# A nanobody on the helices of a LemA domain protein

The surface this nanobody covers on its target, a LemA domain protein, is mostly helical, with charged side chains surrounding a tyrosine and some nonpolar neighbors. The binder meets it with its three variable loops (CDR1, CDR2 and CDR3) and part of its framework. All structures and binding outcomes here are computed, not measured.

Target sequence: MEGKEQLTRIVDLASEVRKVLVQESFFNHHPELRGVIENLASAVENLVELQQNKDENAEDRLRYVLAKMKIAHNAILQEKNAFPSH

Starting nanobody: EVQLLESGGGEVQPGGSLRLSCAASGFTFSDYMMSWYRQAPGKQREWVSIILFSDYTDYAESVKGRFTISRDNAKNTLYLQMSSLRAEDTAVYYCARPEGPFGRRPPRSFKLYWGQGTLVTVKP

Computed backbone of the complex, before any changes:
């Protein structure tokens, strides 16, 4: 029961981080950082859903998470607006 | 009314090339990642390739360097260019889309929508 509440709070916090990225002008001046944080927050949210969902498309979800981590990793290494418009 | 229709399968000699297409309708194609899977007779479905927008692609090790995934968002079409084909590539190939759009909060279920498949046969 406590673990389930903790996972819910983790997802909610990650979602709030993404909301702040949209609202704060600081992140408009740092598009590469905004993209990194957005992808990391999304990765956390997906991992929580993966932890709570049994015997579904776990490998497919993990591939999605890996893609987001790779995009974030490349963005932090390159100082470019590496995130396409979505 | 999500619809995925694969085409382009057929018979080919070892070392040959083939291009598969997947026509998508019933959703905003550009908002979704897309994947190719395949299933050989008597075997489990296996992942082949994924494309996330235009910037990220990845491949199963068994096809890396031989297969190229791409998409044309204006035509709502996903592609798989296959080259250096081998007998073990013989399978029904399926295009797949995850449940839910690429949004801020991921869906609770990571379900995949499948097309009907297109048969690729690599002759011995």
């Amino acid at each position: 029961m406590e673990g389930k509440e903790q996972l819910t709070r983790i997802v909610d916090l990650a979602s709030e981080v993404r909301k702040v990225l949209v609202q704060e002008s600081f992140f408009n001046h740092h598009p590469e950082l905004r993209g990194v944080i957005e992808n990391l927050a999304s990765a956390v949210e997906n991992l929580v859903e993966l932890q709570q969902n049994k015997d579904e498309n776990a490998e497919d979800r993990l591939r999605y998470v890996l893609a987001k981590m790779k995009i974030a990793h490349n963005a932090i290494l390159q100082e470019k607006n590496a995130f396409p418009s979505h | 009314e999500v619809q995925l229709l694969e085409s382009g399968g057929g018979e080919v000699q070892p070392g040959g090339s083939l291009r598969l297409s997947c026509a998508a309708s019933g959703f905003t194609f550009s908002d979704y990642m897309m994947s190719w899977y395949r299933q050989a007779p008597g075997k489990q479905r296996e992942w082949v390739s994924i494309i996330l927008f235009s910037d990220y692609t990845d491949y199963a090790e068994s096809v890396k360097g031989r297969f190229t995934i791409s998409r044309d968002n204006a035509k709502n079409t996903l592609y798989l260019q296959m080259s250096s084909l081998r007998a073990e590539d013989t399978a029904v190939y399926y295009c797949a889309r995850p449940e839910g759009p690429f949004g801020r909060r991921p869906p609770r279920s990571f379900k995949l929508y499948w097309g009907q498949g297109t048969l690729v046969t690599v002759k011995p």

Numbering is sequential along each chain and follows no antibody scheme. Every mutation is in the binder, and each mutant is built from and compared with the incumbent, the best design so far.

## The middle of CDR3 and the CDR2 flank

What does R104G/R105D do to affinity? Binder Arg104 grazes target Arg18 and Glu45, while Arg105 rests on target Val11 and forms a salt bridge with Asp12. Predicted affinity rises, and this mutant becomes the incumbent. Asp105 pairs with target Arg18 and Lys19, despite the like charge of Glu45 nearby, and binder Pro106 gains contact with target Glu49. An acid probably suits this basic patch, though glycine's flexibility may also contribute.

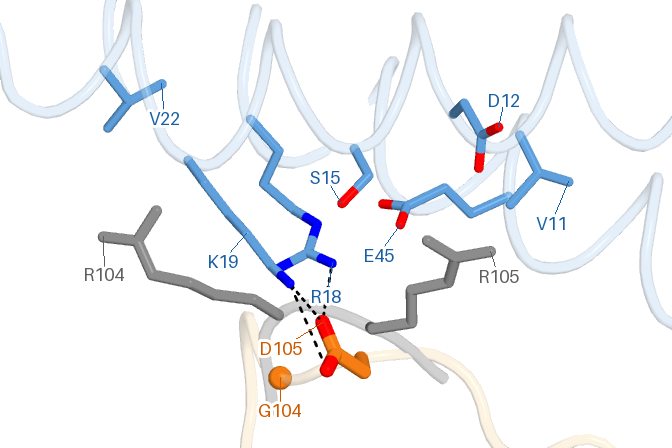
R104G/R105D near target Asp12, Arg18, Lys19 and Glu45, with old side chains gray, new ones orange and target residues blue. In every panel, a dashed line is a polar contact in that particular model; the description keeps to bonds found in a majority of the models.

Does I50L/Y56A/D105T improve affinity? Binder Ile50 touches target Tyr64 and Ala67, Tyr56 lies against Lys70 and Ile71, and Asp105 holds its new salt bridges. No, predicted affinity drops. The mutant cannot be placed reliably on the target. Losing an aromatic ring or a charge could be responsible, but the effects cannot be separated.

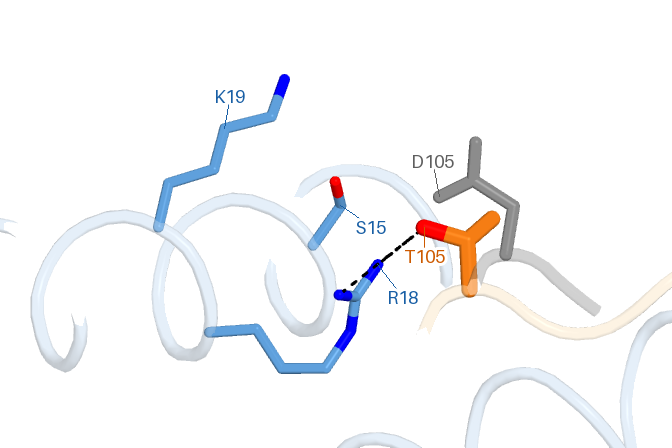
D105T beside target Ser15, Arg18 and Lys19.

Does D58L/S109G make a better or a worse binder? Binder Asp58 pairs with target Lys70, and Ser109 brushes target Asp55 and Arg61. A worse one is predicted, with no dependable bound structure. Leucine cannot form the salt bridge, and glycine may loosen the loop.

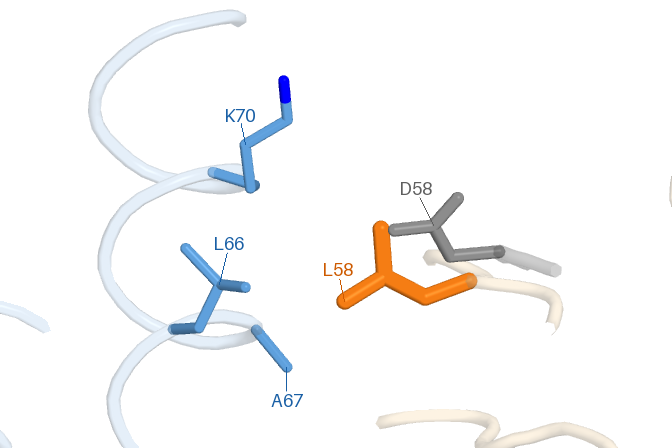
D58L beside target Leu66, Ala67 and Lys70.

Is I50E deleterious to binding? Binder Ile50 sits against target Tyr64 and Ala67. No, it is predicted to be advantageous, and it is carried forward. Glu50 leans on target Arg63, though without a salt bridge. Binder Phe102 leaves target Asn39 to meet Tyr64 and make a backbone hydrogen bond with Lys68, while binder Ser35 loses its hydrogen bond to Tyr64. The gain may reflect this repacking as well as the nearby positive charge.

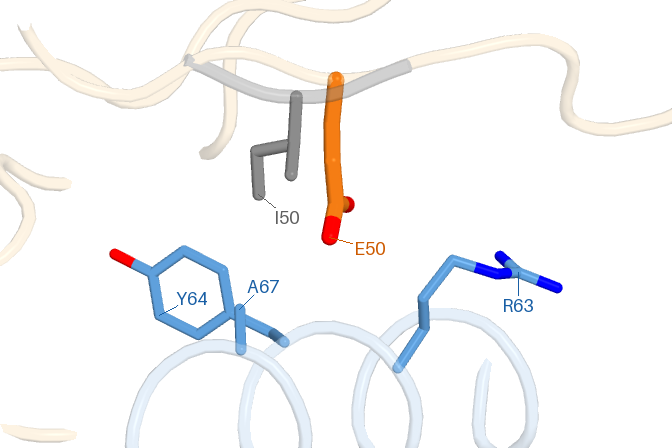
I50E beside target Arg63, Tyr64 and Ala67.

## CDR3 around target Arg61

Is P107E/R108M/F110D predicted to bind worse? Binder Pro107 and Arg108 make backbone hydrogen bonds to target Arg61. Binder Phe110 makes them to target Asp55 and Asn57, and nestles against Asp60, Arg61 and Tyr64. Yes, modelled binding is far worse, and no convincing complex emerges. Replacing a ring with an acid beside Asp60 is one plausible cause.

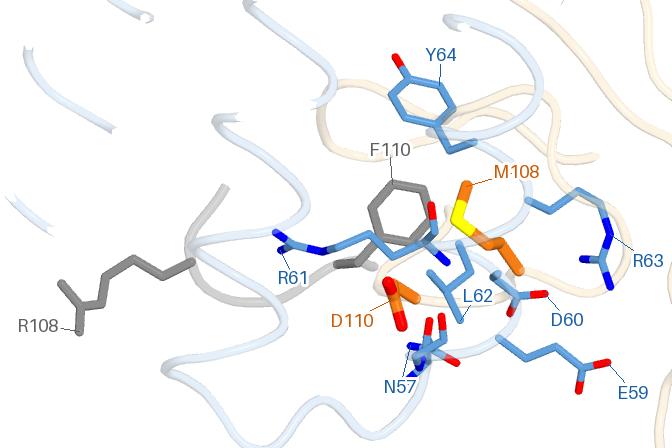
R108M and F110D, laid onto the incumbent's pose, near target Asp60, Arg61 and Tyr64.

Does R108K affect binding? Binder Arg108 holds target Arg61 through a backbone hydrogen bond. It doesn't appear to in the prediction, so the incumbent stays. Lys108 keeps that bond and adds a salt bridge to target Glu49, while binder Glu50 slips off Arg63. A new charge pair may bring little when both partners must give up water to form it.

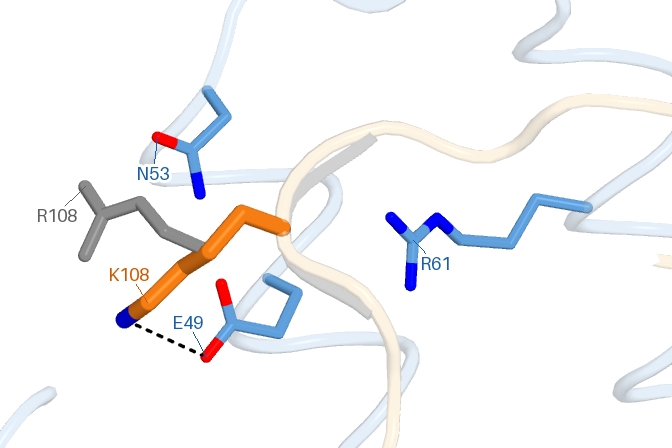
R108K beside target Glu49, Asn53 and Arg61.

What does D58T/F110W/L112I do to affinity? Binder Asp58 pairs with target Lys70, Phe110 occupies its site by Tyr64, and Leu112 touches Asp60. Predicted affinity falls sharply, and the nanobody docks differently: Thr58 meets target Ile71, Trp110 meets Glu45, and Ile112 meets Asn57 and Arg61. Tryptophan may fit the original site poorly, although the lost salt bridge could also matter.

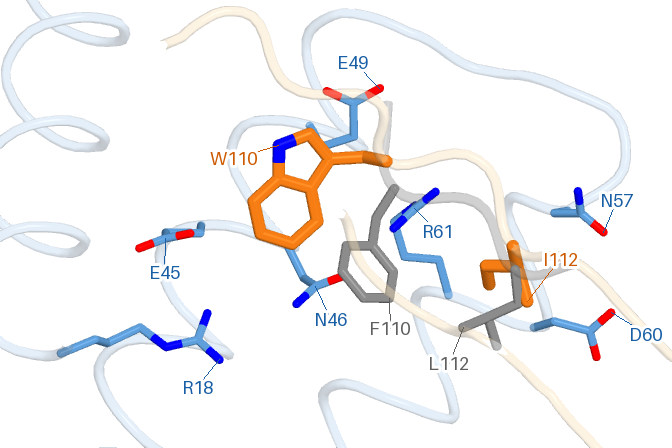
F110W and L112I near target Glu45, Asn57 and Arg61, with the old binder laid onto the new pose.

Does S109Y/F110Q improve affinity? Binder Ser109 only skims target Asp55 and Arg61, whereas Phe110 presses against Asp60, Arg61 and Tyr64. No, computed affinity drops steeply, and the binding geometry is uncertain. Glutamine may be a poor substitute for the ring, or the added tyrosine may crowd the loop.

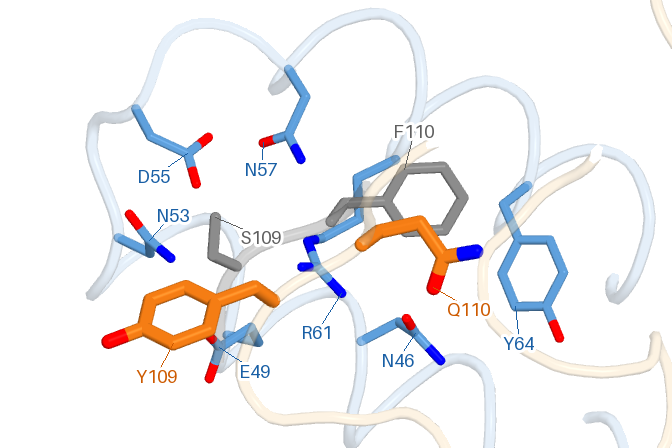
S109Y/F110Q near target Asp55, Asn57, Arg61 and Tyr64.

Does F110H alone make a better or a worse binder? It changes only the ring lying against target Asp60, Arg61 and Tyr64. A far worse binder is predicted, with no trustworthy placement. This isolates position 110. Histidine is aromatic but smaller and more polar, so the site seems to need phenylalanine's particular size and nonpolar face.

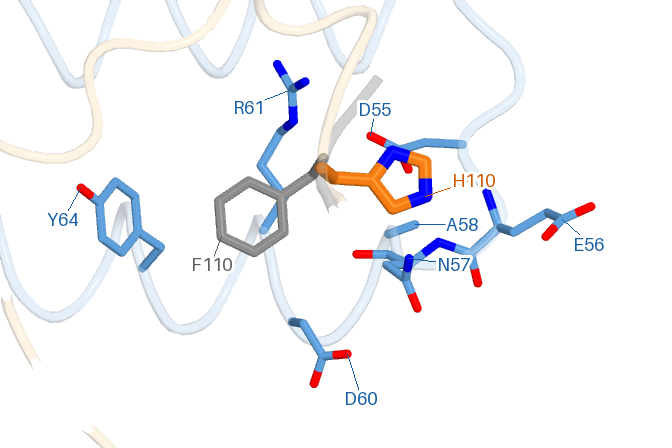
F110H, laid onto the incumbent's pose, near target Asp60, Arg61 and Tyr64.

## CDR1 and the neighboring loops

Is M33L deleterious to binding? Binder Met33, in CDR1, contacts target Tyr64 and Ala67. No, it is predicted to be neutral, and it is not kept. Leu33 retains Tyr64 while binder Phe102 picks up Ala67, which may compensate for the shorter side chain.

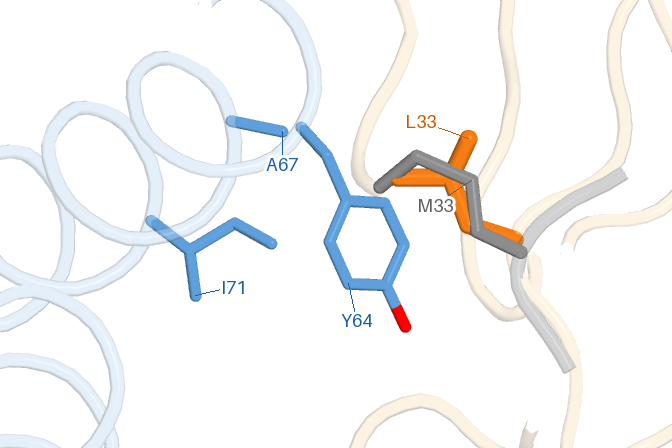
M33L beside target Tyr64, Ala67 and Ile71.

Is M33L/T57I/R108K predicted to bind worse? Binder Met33 touches target Tyr64 and Ala67, Thr57 in CDR2 has no consistent partner, and Arg108 bonds to Arg61. No, it is expected to bind about equally, and the incumbent stands. Lys108 again pairs with target Glu49, while Leu33 only grazes its neighbors. Small gains and losses may cancel.

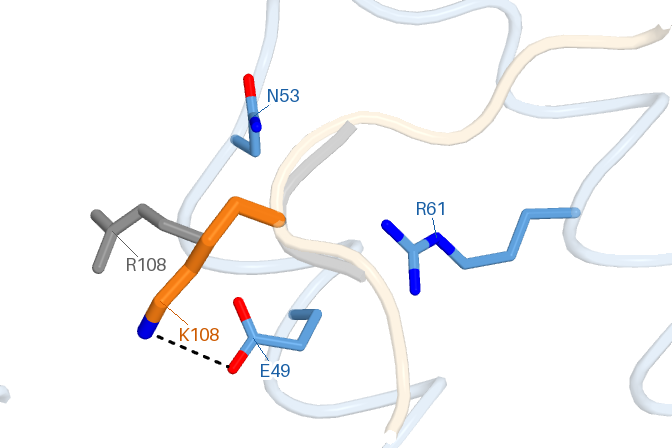
R108K near target Glu49, Asn53 and Arg61.

## CDR3 between target Arg18 and Asn53

Does P106L affect binding? Binder Pro106 lies across target Glu45, Asn46 and Glu49. It seems to: modelled binding weakens. Leucine touches the same residues, but binder Gly103 loses its backbone hydrogen bond to target Arg18. Proline's rigid ring probably helps hold the loop in shape.

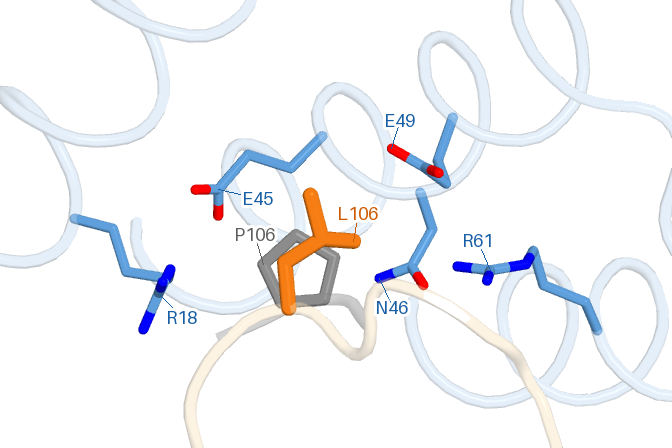
P106L near target Arg18, Glu45, Asn46 and Glu49.

What does F53N/G103K/R108K do to affinity? Binder Phe53, in CDR2, has no lasting target contact, while Gly103 and Arg108 make backbone hydrogen bonds to target Arg18 and Arg61, respectively. Predicted affinity rises, and all three mutations join the incumbent. Binder Asn53 remains unengaged, Lys103 keeps the Arg18 bond, and Lys108 pairs with target Glu49 while its backbone bond shifts to the target's own Asn53. Since R108K alone is predicted to be neutral, the gain presumably needs at least one of the others, but the contacts do not show why.

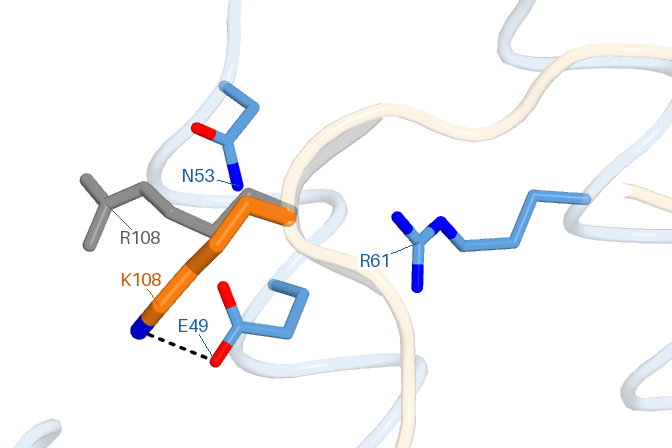
R108K with target Glu49, Asn53 and Arg61.

Does G100S/G104R/S109F improve affinity? These binder positions lightly touch target Tyr64, Arg18 and Arg61, respectively. No, predicted affinity drops a long way. Phe109 reaches target Asn53 and Asp55, but Arg104 finds no stable partner, and binder Asp105 loses its salt bridge to Lys19. Small residues may give this loop room to settle, though no single mutation can be blamed.

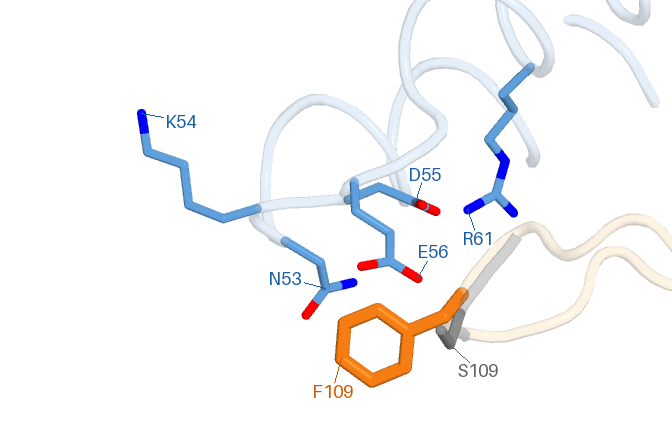
S109F near target Asn53, Asp55 and Arg61.

## Along the helix from target Arg61 to Ile71

Does L52Y make a better or a worse binder? Binder Leu52, in CDR2, just reaches target Ile71. Neither: predicted binding stays comparable, and leucine remains. Tyr52 sits more fully against Ile71, but binder Met33 loses target Ala67, perhaps offsetting the gain.

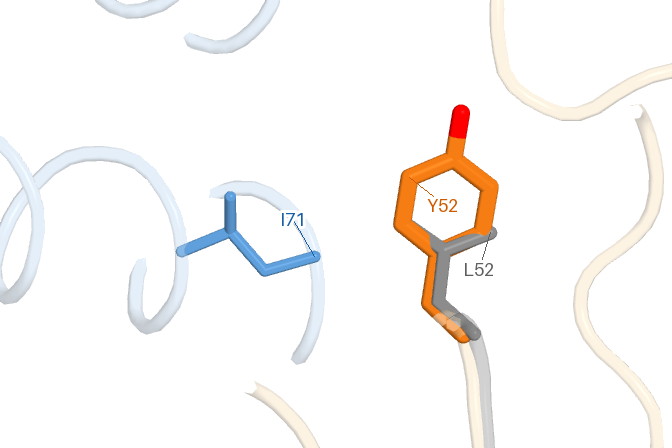
L52Y beside target Ile71.

Is Y56L deleterious to binding? Binder Tyr56 covers target Ala67, Lys70 and Ile71. Yes, it is predicted to be deleterious. Leu56 touches Lys70, Ile71 and Asn74, binder Leu52 moves against Ala67 and Ile71, and binder Glu50 pairs with Lys70. These additions apparently cannot replace tyrosine's broad, flat contact with the helix.

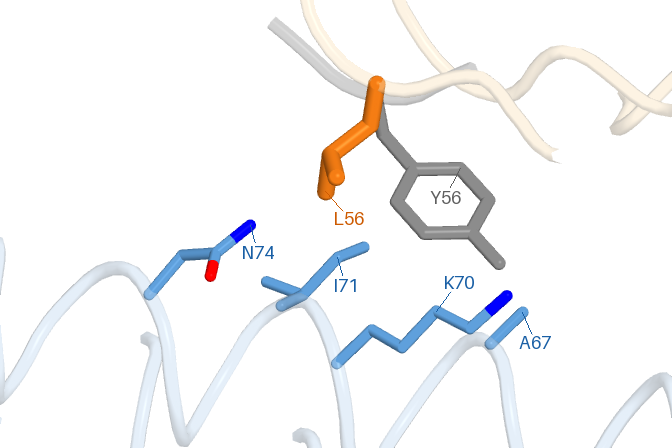
Y56L beside target Ala67, Lys70, Ile71 and Asn74.

Is E50D/F102Y/P106L expected to bind worse? Binder Glu50 now only brushes target Arg63 and Ala67; Phe102 rests on Tyr64, Lys68 and Ile71; and Pro106 spans Glu45, Asn46 and Glu49. Yes, far worse by prediction. Tyr102 adds a hydrogen bond to target Asn39, but binder Lys103 loses its bond to Arg18, echoing P106L alone. The larger penalty suggests that the shorter acid or the added hydroxyl may also carry a cost.

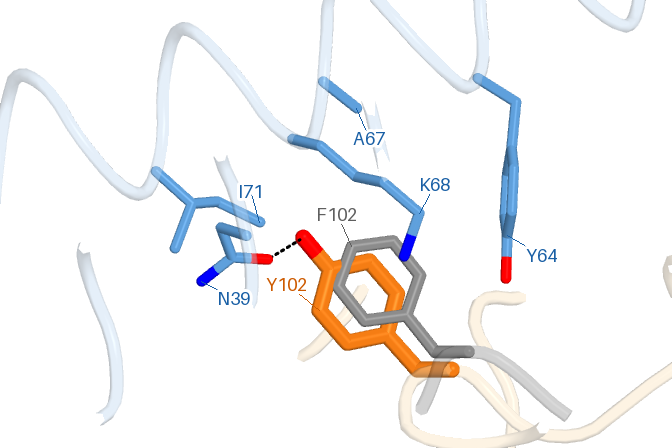
F102Y near target Asn39, Tyr64, Lys68 and Ile71.

Does Y56H/L112V affect binding? Binder Tyr56 lies over target Ala67, Lys70 and Ile71, and Leu112 touches Asp60. It seems to: computed binding weakens greatly. Val112 still reaches Asp60, but His56 merely skims target Asn74, and the Lys103 bond to target Arg18 disappears. Lost tyrosine packing is a likely contributor, consistent with Y56L, though valine may share responsibility.

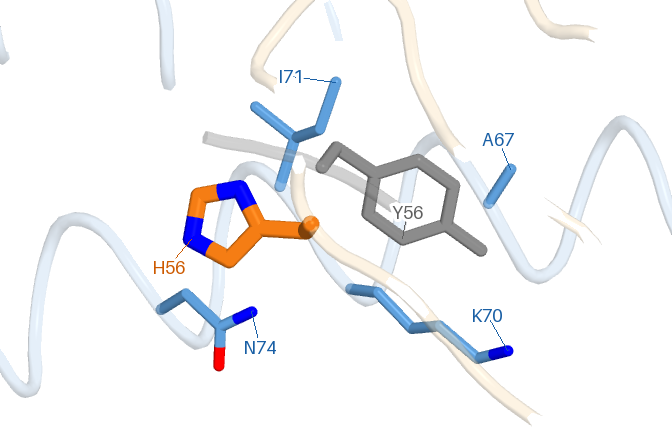
Y56H near target Ala67, Lys70, Ile71 and Asn74.

What does D58E/P107Y do to affinity? Binder Asp58 pairs with target Lys70, and Pro107 makes a backbone hydrogen bond to Arg61. It lowers predicted affinity. Both interactions survive, so local contacts explain little. Binder Lys103 again loses its bond to target Arg18, hinting that replacing a proline disturbs the loop.

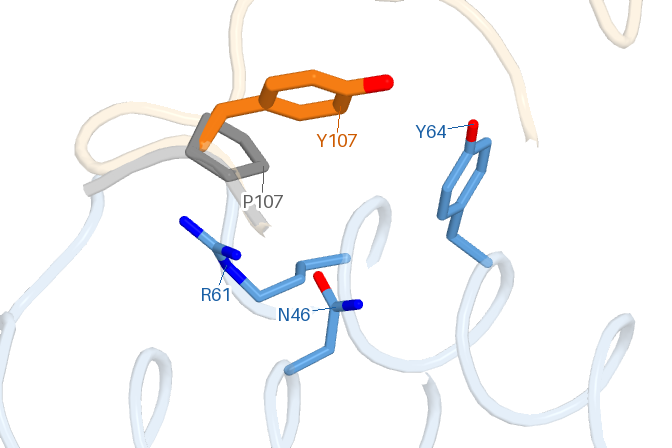
P107Y near target Asn46, Arg61 and Tyr64.

## The whole interface

The best design carries I50E/F53N/G103K/R104G/R105D/R108K. It is predicted to bind far better than the starting nanobody, with moderate confidence in the modelled interface.

Final nanobody: EVQLLESGGGEVQPGGSLRLSCAASGFTFSDYMMSWYRQAPGKQREWVSEILNSDYTDYAESVKGRFTISRDNAKNTLYLQMSSLRAEDTAVYYCARPEGPFKGDPPKSFKLYWGQGTLVTVKP

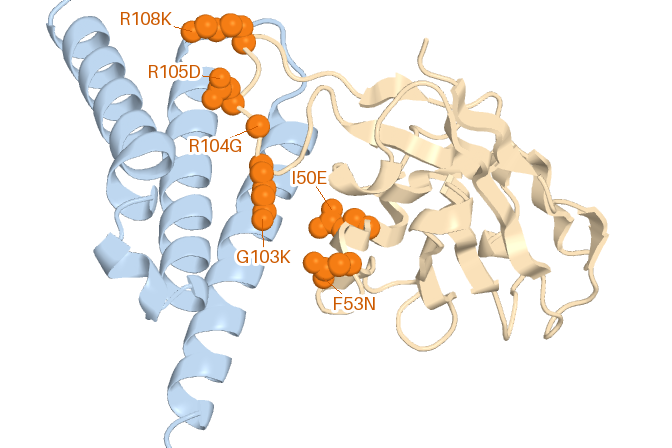
The final complex, with the target pale blue, the binder pale orange and side chains that differ from the start as orange spheres.

The predictions favor aromatic packing along the target helix from Asp60 to Ile71. Binder Phe110 and Tyr56 have the clearest support, since replacing either alone weakens predicted binding. Binder Phe102 and Met33 add contacts around target Tyr64, with leucine tolerated at position 33. Framework Tyr37 and Trp47 meet target Arg63, though neither is tested by mutation.

Around that core, the favored design matches charges: binder Asp105 faces target Arg18 and Lys19, Asp58 faces Lys70, and Lys108 faces Glu49, although that last pair brings no clear gain alone. Glutamate is preferred to isoleucine at binder position 50, near target Arg63.

The predictions also favor keeping CDR3's Pro106 and the backbone bond from position 103 to target Arg18. Less certainly, they favor Pro107 and small residues at 100, 104 and 109. They argue against polar replacements for Phe110, smaller side chains in place of Tyr56, and added bulk that wins a local contact at the apparent expense of the loop's fit.